Biochemist: The target is an 8-oxo-dGTP diphosphatase from Actinomycetes, and the binder is a 67-residue minibinder.

Target: MDEGTNIVMINSAGQVLLYLRDDKPTIKFPNTWCLPGGYVEQGEQPHECIRREIEEEMGVVLEEVRPLVSATRSYGVEHTFWTEIDLDLDHVVLTEGQRLKWFTRAEIDATPLGYEDNAILADFFARRDHA

Starting design: MYYRVTLTYEGKEYVRLYPVSEFAPYLSEEEQKKLALRKARKALINSYAEIPKYISEFYYTVEKVEV

Here is the predicted structure of the unmutated complex.
């Protein structure tokens, strides 16, 4: 089964961490901001997957991840998680993509993101507004 | 010696080769193959737009070969 994960990491200032995809003409959404994540490996649960992916991509060990939504997308079943975390990006080593950035909600609303990520973040903020 | 990772998708083959020496020698062959598969999946998804983002491991094979 085509199955993957991504994560909304939100800091104490209410900003969300996005990564900029490589600027290659042969990939989907080149040079486009996206939520970090990856595919689920055989024998791996989604919550294990997202923690592994973030550690591999950023060198960050996530202590706790919370489910947000699971959905069937055109590119597979996607499990979205969220967590609250403050990171100093100057001390993060990124191994995939071009760079990381903390986005304000206003910046997200003004930026076409890859995949379904604008809709995911709209849902995330709507839930927080009513929590 | 190399690990050859092959994705077979919609009648096409996509191949990556990694020297066995690239992987930590204290890891078992099974563990090294898993790392080779992981590396190849990321490389192929980031090279070919037609490969689905979350394509299943079912479509991949990993074998140790001499080249």
């Amino acid at each position: 089964m085509d199955e993957g994960t991504n994560i909304v990491m939100i800091n104490s200032a209410g900003q969300v961490l996005l990564y900029l995809r490589d600027d290659k003409p042969t990939i989907k959404f080149p040079n486009t901001w996206c939520l970090p994540g990856g595919y689920v490996e055989q024998g791996e649960q989604p919550h294990e997957c997202i923690r592994r992916e973030i550690e591999e991509e950023m060198g960050v060990v996530l202590e706790e991840v919370r489910p947000l939504v699971s959905a069937t997308r055109s590119y597979g079943v996607e499990h979205t998680f969220w967590t609250e975390i403050d990171l100093d990006l100057d001390h993060v080593v990124l191994t995939e993509g071009q760079r990381l950035k903390w986005f304000t909600r206003a910046e997200i609303d003004a930026t076409p993101l890859g995949y379904e990520d604008n809709a995911i973040l709209a849902d995330f903020f709507a839930r927080r507004d009513h929590a | 010696m190399y690990y050859r990772v092959t994705l077979t998708y919609e009648g096409k083959e996509y191949v990556r080769l990694y020297p066995v020496s690239e992987f930590a020698p204290y890891l078992s062959e099974e563990e090294q193959k898993k790392l080779a598969l992981r590396k190849a999946r990321k490389a192929l998804i980031n090279s070919y737009a037609e490969i689905p983002k979350y394509i299943s491991e079912f479509y991949y094979t990993v074998e140790k070969v001499e080249v």

How does it sit?

Structural biologist: The binder's first helix presents K34, R38 and K42 to target glutamates E41, E53, E56 and E96. The following loop runs past target T26 and sets binder Y54 among target G4, Y39, Y75 and E78. All structures and binding outcomes here are computed, not measured.

Biochemist: What does the first step, R38N/S47Q, do?

Structural biologist: R38 forms salt bridges with target E41 and E56, and S47's backbone hydrogen-bonds to target T26. The pair is predicted to be severely damaging. No reliable pose emerges, perhaps because short, neutral asparagine cannot replace those bridges.

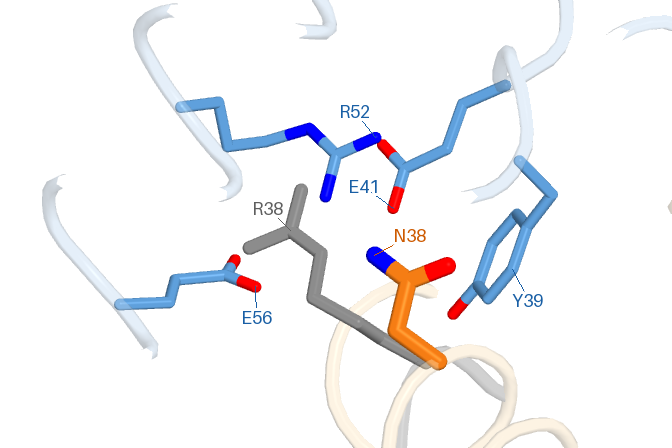
R38N overlaid on the earlier pose near target E41 and E56, with the old side chain gray, the new orange and target residues blue. The close-ups each come from a single predicted structure, whose polar contacts are dashed; the description keeps to bonds found in a majority of the models.

Biochemist: And I45V/F58E?

Structural biologist: Helical I45 grazes target I27 and Y39, while loop residue F58 has no steady partner. This is a predicted gain and becomes the current lead. V45 makes no steady contact, but E58 brushes target M1, S56 engages M1, and Y54 adds a backbone hydrogen bond to target Y75. The loop may be better seated, through either mutation.

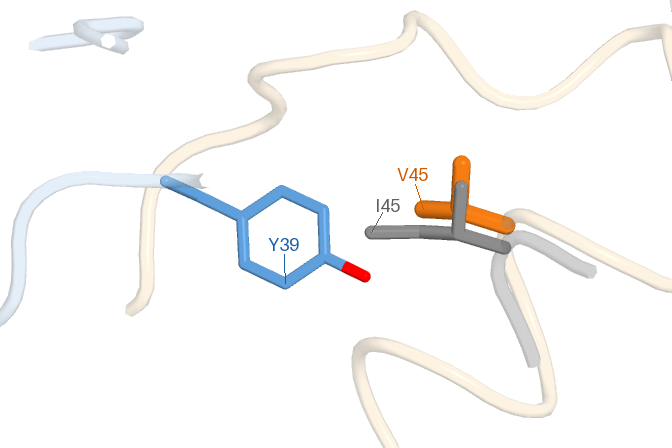
I45V beside target Y39.

Biochemist: What about S47N/I55P?

Structural biologist: S47 holds target T26 through its backbone, and I55 skims target D2. The change is predicted to impair binding. Both contacts survive, but Y54 loses its backbone bonds to target E3 and Y75, suggesting a shifted loop.

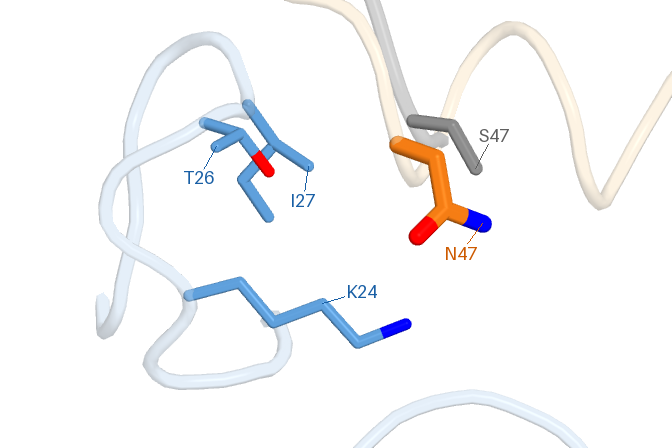
S47N near target K24, T26 and I27.

Biochemist: Y54R/E57M?

Structural biologist: Y54 nestles among several target residues and hydrogen-bonds to E78; binder E57 bonds to target Q42's backbone. The predicted loss is large, with no dependable pose. Arginine could complement target E78, but probably fills the site less well than a flat ring.

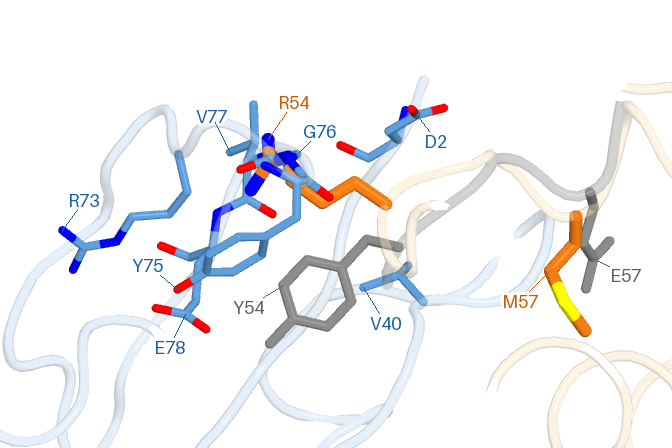
Y54R/E57M overlaid on the earlier pose near target D2, Y75 and E78.

Biochemist: How does K42R/K53R/S56G/E57K fare?

Structural biologist: K42 bridges to target E53, E56, E57 and E96, and K53 lies against target Y75 and Y115. Binder S56 and E57 hold target M1 and Q42, respectively. Binding is predicted to suffer greatly, and the pose becomes uncertain. Both lysine replacements keep their charge, so shape may matter, or the fault may lie at 56 or 57.

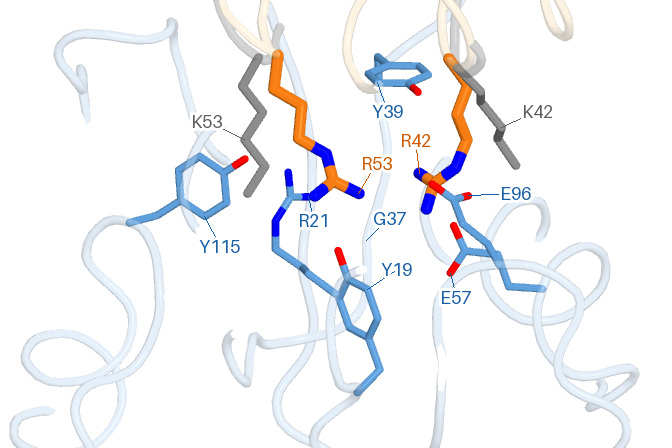
K42R/K53R overlaid on the earlier pose near target Y39, E57, E96 and Y115.

Biochemist: And R41H/Y54F?

Structural biologist: R41 rests on target Y39, and Y54 hydrogen-bonds to target E78. This is predicted to be very damaging, leaving no convincing pose. Phenylalanine lacks tyrosine's hydroxyl, a plausible cause, though histidine may contribute.

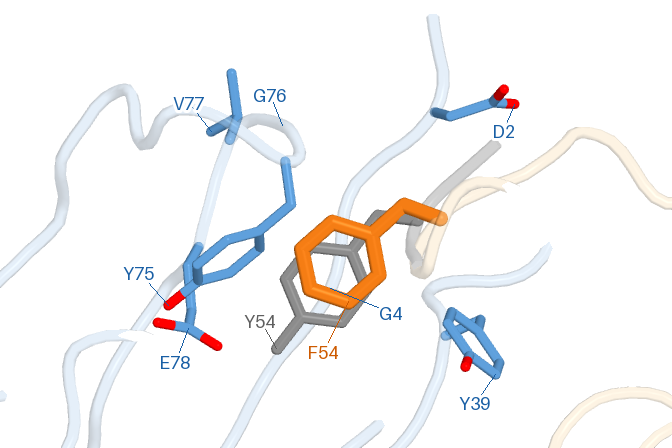
Y54F among target G4, Y39, Y75 and E78.

Biochemist: What happens with R38V/Y59H?

Structural biologist: R38 pairs with target E41 and E56, whereas Y59 only brushes target D2. A large loss is predicted, without a settled pose. Both replacements of R38 remove its charge and reach, which points toward the salt bridges.

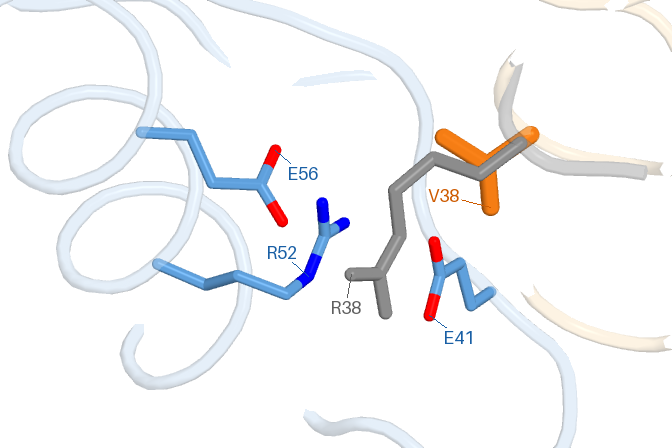
R38V overlaid on the earlier pose near target E41, R52 and E56.

Biochemist: S47N/I55V?

Structural biologist: Again, S47 bonds to target T26 and I55 grazes target D2. The pair is predicted to be damaging. Y54 loses the same backbone bonds as before, this time without proline. The shared S47N is suspect, but both variants also give up isoleucine.

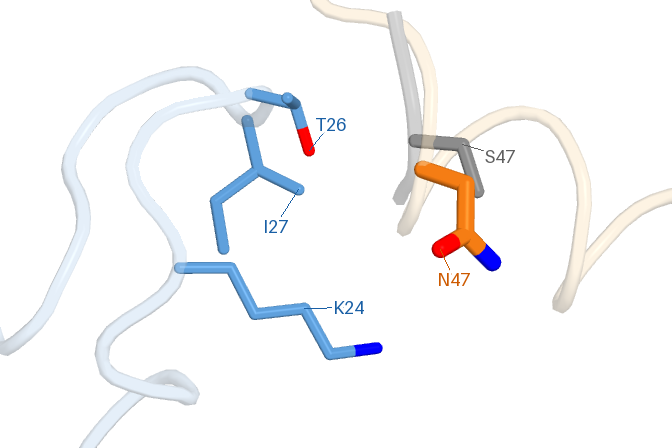
S47N beside target K24, T26 and I27.

Biochemist: What of E30A/K34R?

Structural biologist: In the helix, E30 has no steady partner and K34 now only just reaches target E41. These mutations are predicted to be tolerated, with binding about unchanged, and are not kept. R34 forms a salt bridge with target E41 and V45 meets target Y39, but evidently these add little overall.

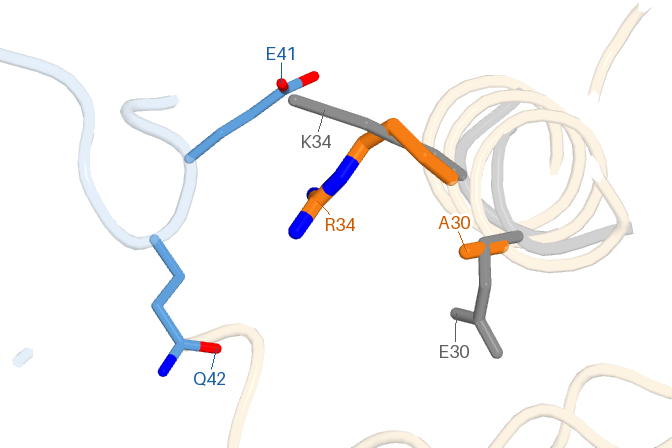
K34R/E30A with target E41 and Q42.

Biochemist: And A49M/Y54F?

Structural biologist: A49 bonds backbone to backbone with target T26 and fits against target I27 and K28; Y54 bonds to target E78. This is predicted to impair binding sharply. M49 keeps only the K28 contact, and F54 stays packed but loses its hydrogen bonds. Binder N46 and S47 also lose bonds to target E96 and T26. Bulk at 49 and the missing hydroxyl could both matter.

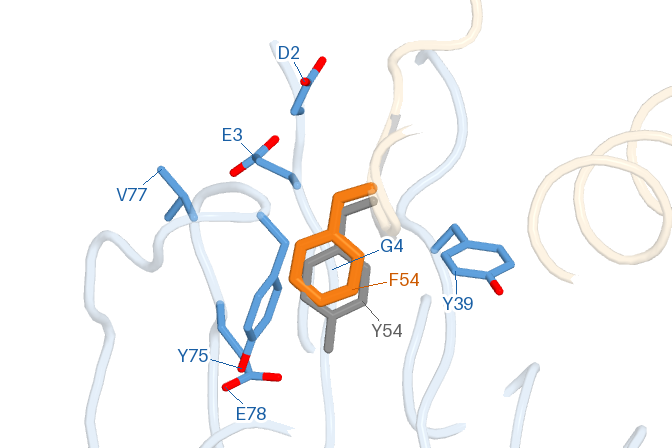
Y54F among target E3, Y39, Y75 and E78.

Biochemist: K34N/K42H/S56H/E57N?

Structural biologist: K34 grazes target E41, K42 binds the target's glutamate cluster, and binder S56 and E57 hold target M1 and Q42. The prediction is a heavy loss, with no trustworthy pose. Histidine, shorter and mostly neutral, probably cannot replace K42, although the loop changes confound that reading.

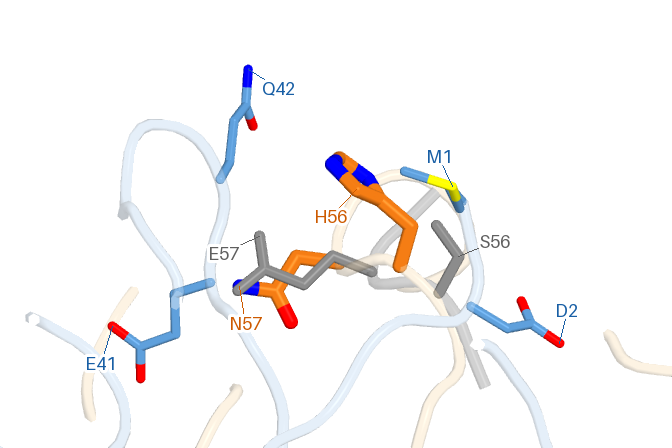
S56H/E57N overlaid on the earlier pose near target M1, D2, E41 and Q42.

Biochemist: How about Y26G/Y59H?

Structural biologist: Y26, in a loop, makes no steady target contact, and Y59 skims target D2. The pair is predicted to be advantageous and becomes the current lead. Neither new residue steadily touches the target, while R41 leaves target Y39 and S56 loses a bond to target M1, so contacts don't explain the gain. Y59H's presence here does strengthen the earlier case against R38V.

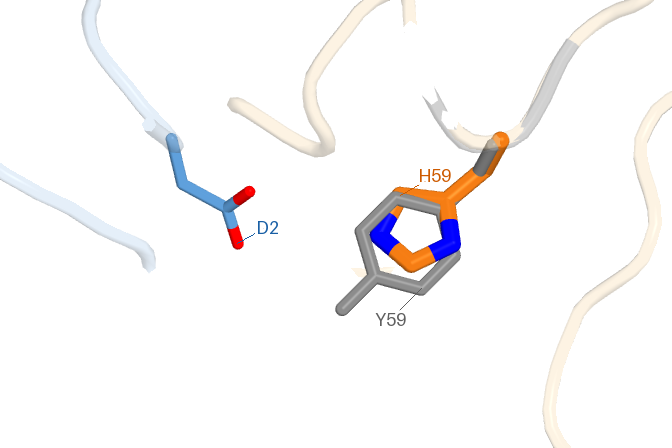
Y59H near target D2.

Biochemist: N46R/K53Y/Y54K/S56F?

Structural biologist: N46 hydrogen-bonds to target E96, K53 lies on target Y75 and Y115, Y54 fills its site by target E78, and S56 touches target M1 and D2. Together these are predicted to be highly damaging, and no clear pose remains. Losing Y54's ring and hydroxyl is one likely contributor.

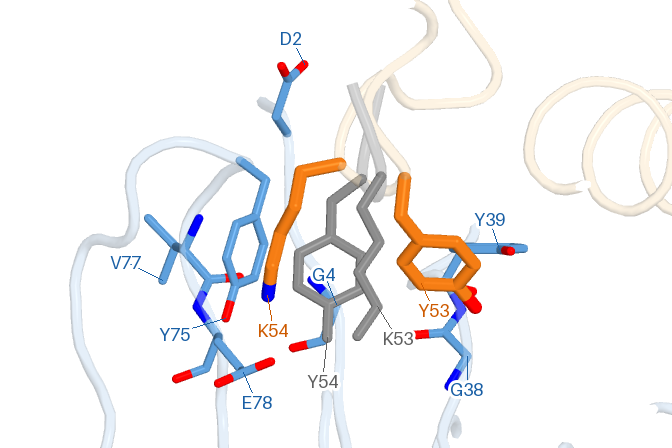
Y54K/K53Y overlaid on the earlier pose near target Y39, Y75 and E78.

Biochemist: And K42G/V45I/Y48F/I55L?

Structural biologist: K42 bridges to target E53 and E57 and, like V45, leans on target Y39. Y48 and I55 brush target T26 and D2, respectively. Predicted binding drops steeply, and the placement is unreliable. The other swaps are conservative, so suspicion falls on glycine, which removes the charge and can weaken a helix.

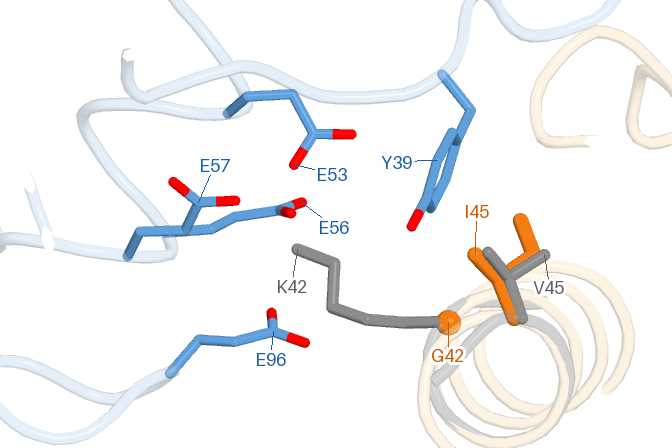
K42G/V45I overlaid on the earlier pose near target Y39, E53 and E57.

Biochemist: What does R41F/K53Y/S56F/E57P do?

Structural biologist: R41 now bonds to target V40's backbone, K53 rests on target Y75 and Y115, and binder S56 and E57 hold target M1 and Q42. It is predicted to impair binding greatly, leaving the pose undefined. The new rings may crowd the interface, and proline may distort the loop.

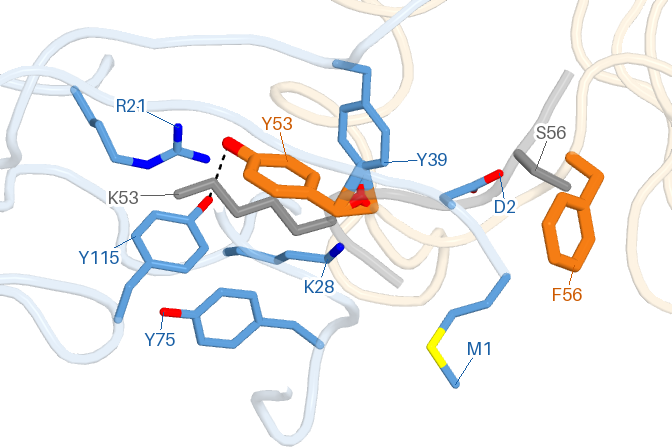
K53Y/S56F near target M1, D2, Y75 and Y115.

Biochemist: L17D/E30A/R41V/Y60F?

Structural biologist: Strand residues L17 and Y60 and helical E30 have no steady partners; R41 bonds to target V40. This is predicted to improve binding and becomes the current lead. V41 settles on target Y39, binder E57 hydrogen-bonds to that tyrosine, and S56 regains its bond to target M1, though Y54 loses one to target Y75. Compact, nonpolar valine may suit the ring's surface, but its contribution is not isolated.

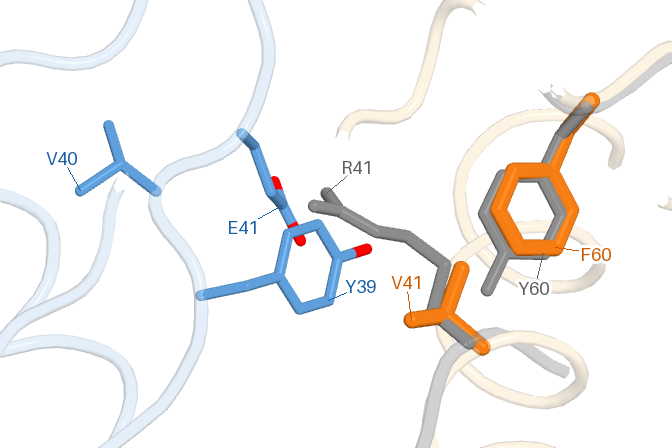
R41V/Y60F with target Y39, V40 and E41.

Biochemist: And N46H/Y54S?

Structural biologist: N46 hydrogen-bonds to target K24 and E96, and Y54 packs by target Y39 and bonds to E78. A large predicted loss follows, with no credible pose. Serine retains a hydroxyl but probably lacks the reach and packing surface.

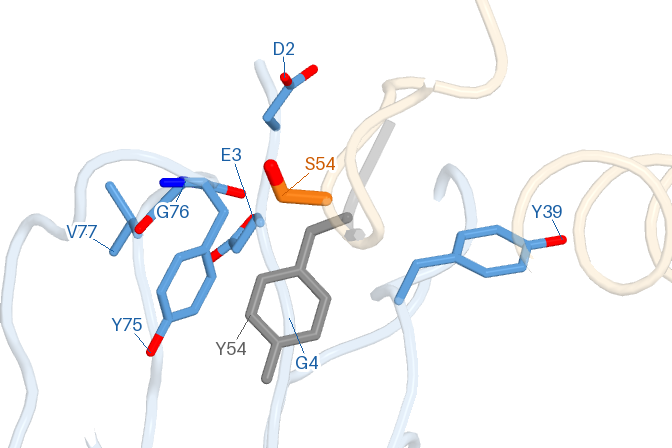
Y54S overlaid on the earlier pose near target E3, G4, Y39 and Y75.

Biochemist: Which design comes out best?

Structural biologist: The one carrying I45V/F58E, Y26G/Y59H and L17D/E30A/R41V/Y60F. It is predicted to bind far better than the start, with a confidently modelled interface.

Final design: MYYRVTLTYEGKEYVRDYPVSEFAPGLSEAEQKKLALRKAVKALVNSYAEIPKYISEEHFTVEKVEV

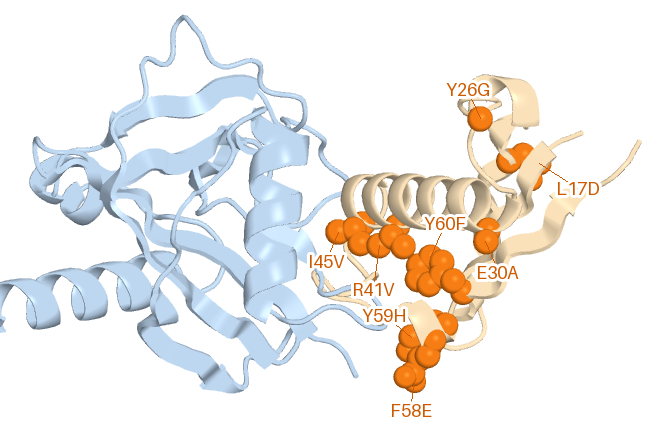
The final complex, with the target pale blue, the binder pale orange and side chains that differ from the start as orange spheres.

Biochemist: So what does this target want?

Structural biologist: The predictions favor long, positive side chains on the helix, especially R38 and K42, facing target E41, E53 and E56. They favor tyrosine at 54, packing among target G4, Y39 and Y75 and hydrogen-bonding to E78. The best design also puts valine at 41 on target Y39, N46 by target E96, small S47 and A49 along target T26, and K53 against target Y75 and Y115. Its polar loop residues S56, E57 and E58 hydrogen-bond to target M1, Y39 and Q42.

The predictions argue against neutralizing 38 or 42, replacing Y54, or adding bulk at 47, 49, 53 or 56. Since mutations always come in groups, each positional preference remains an inference.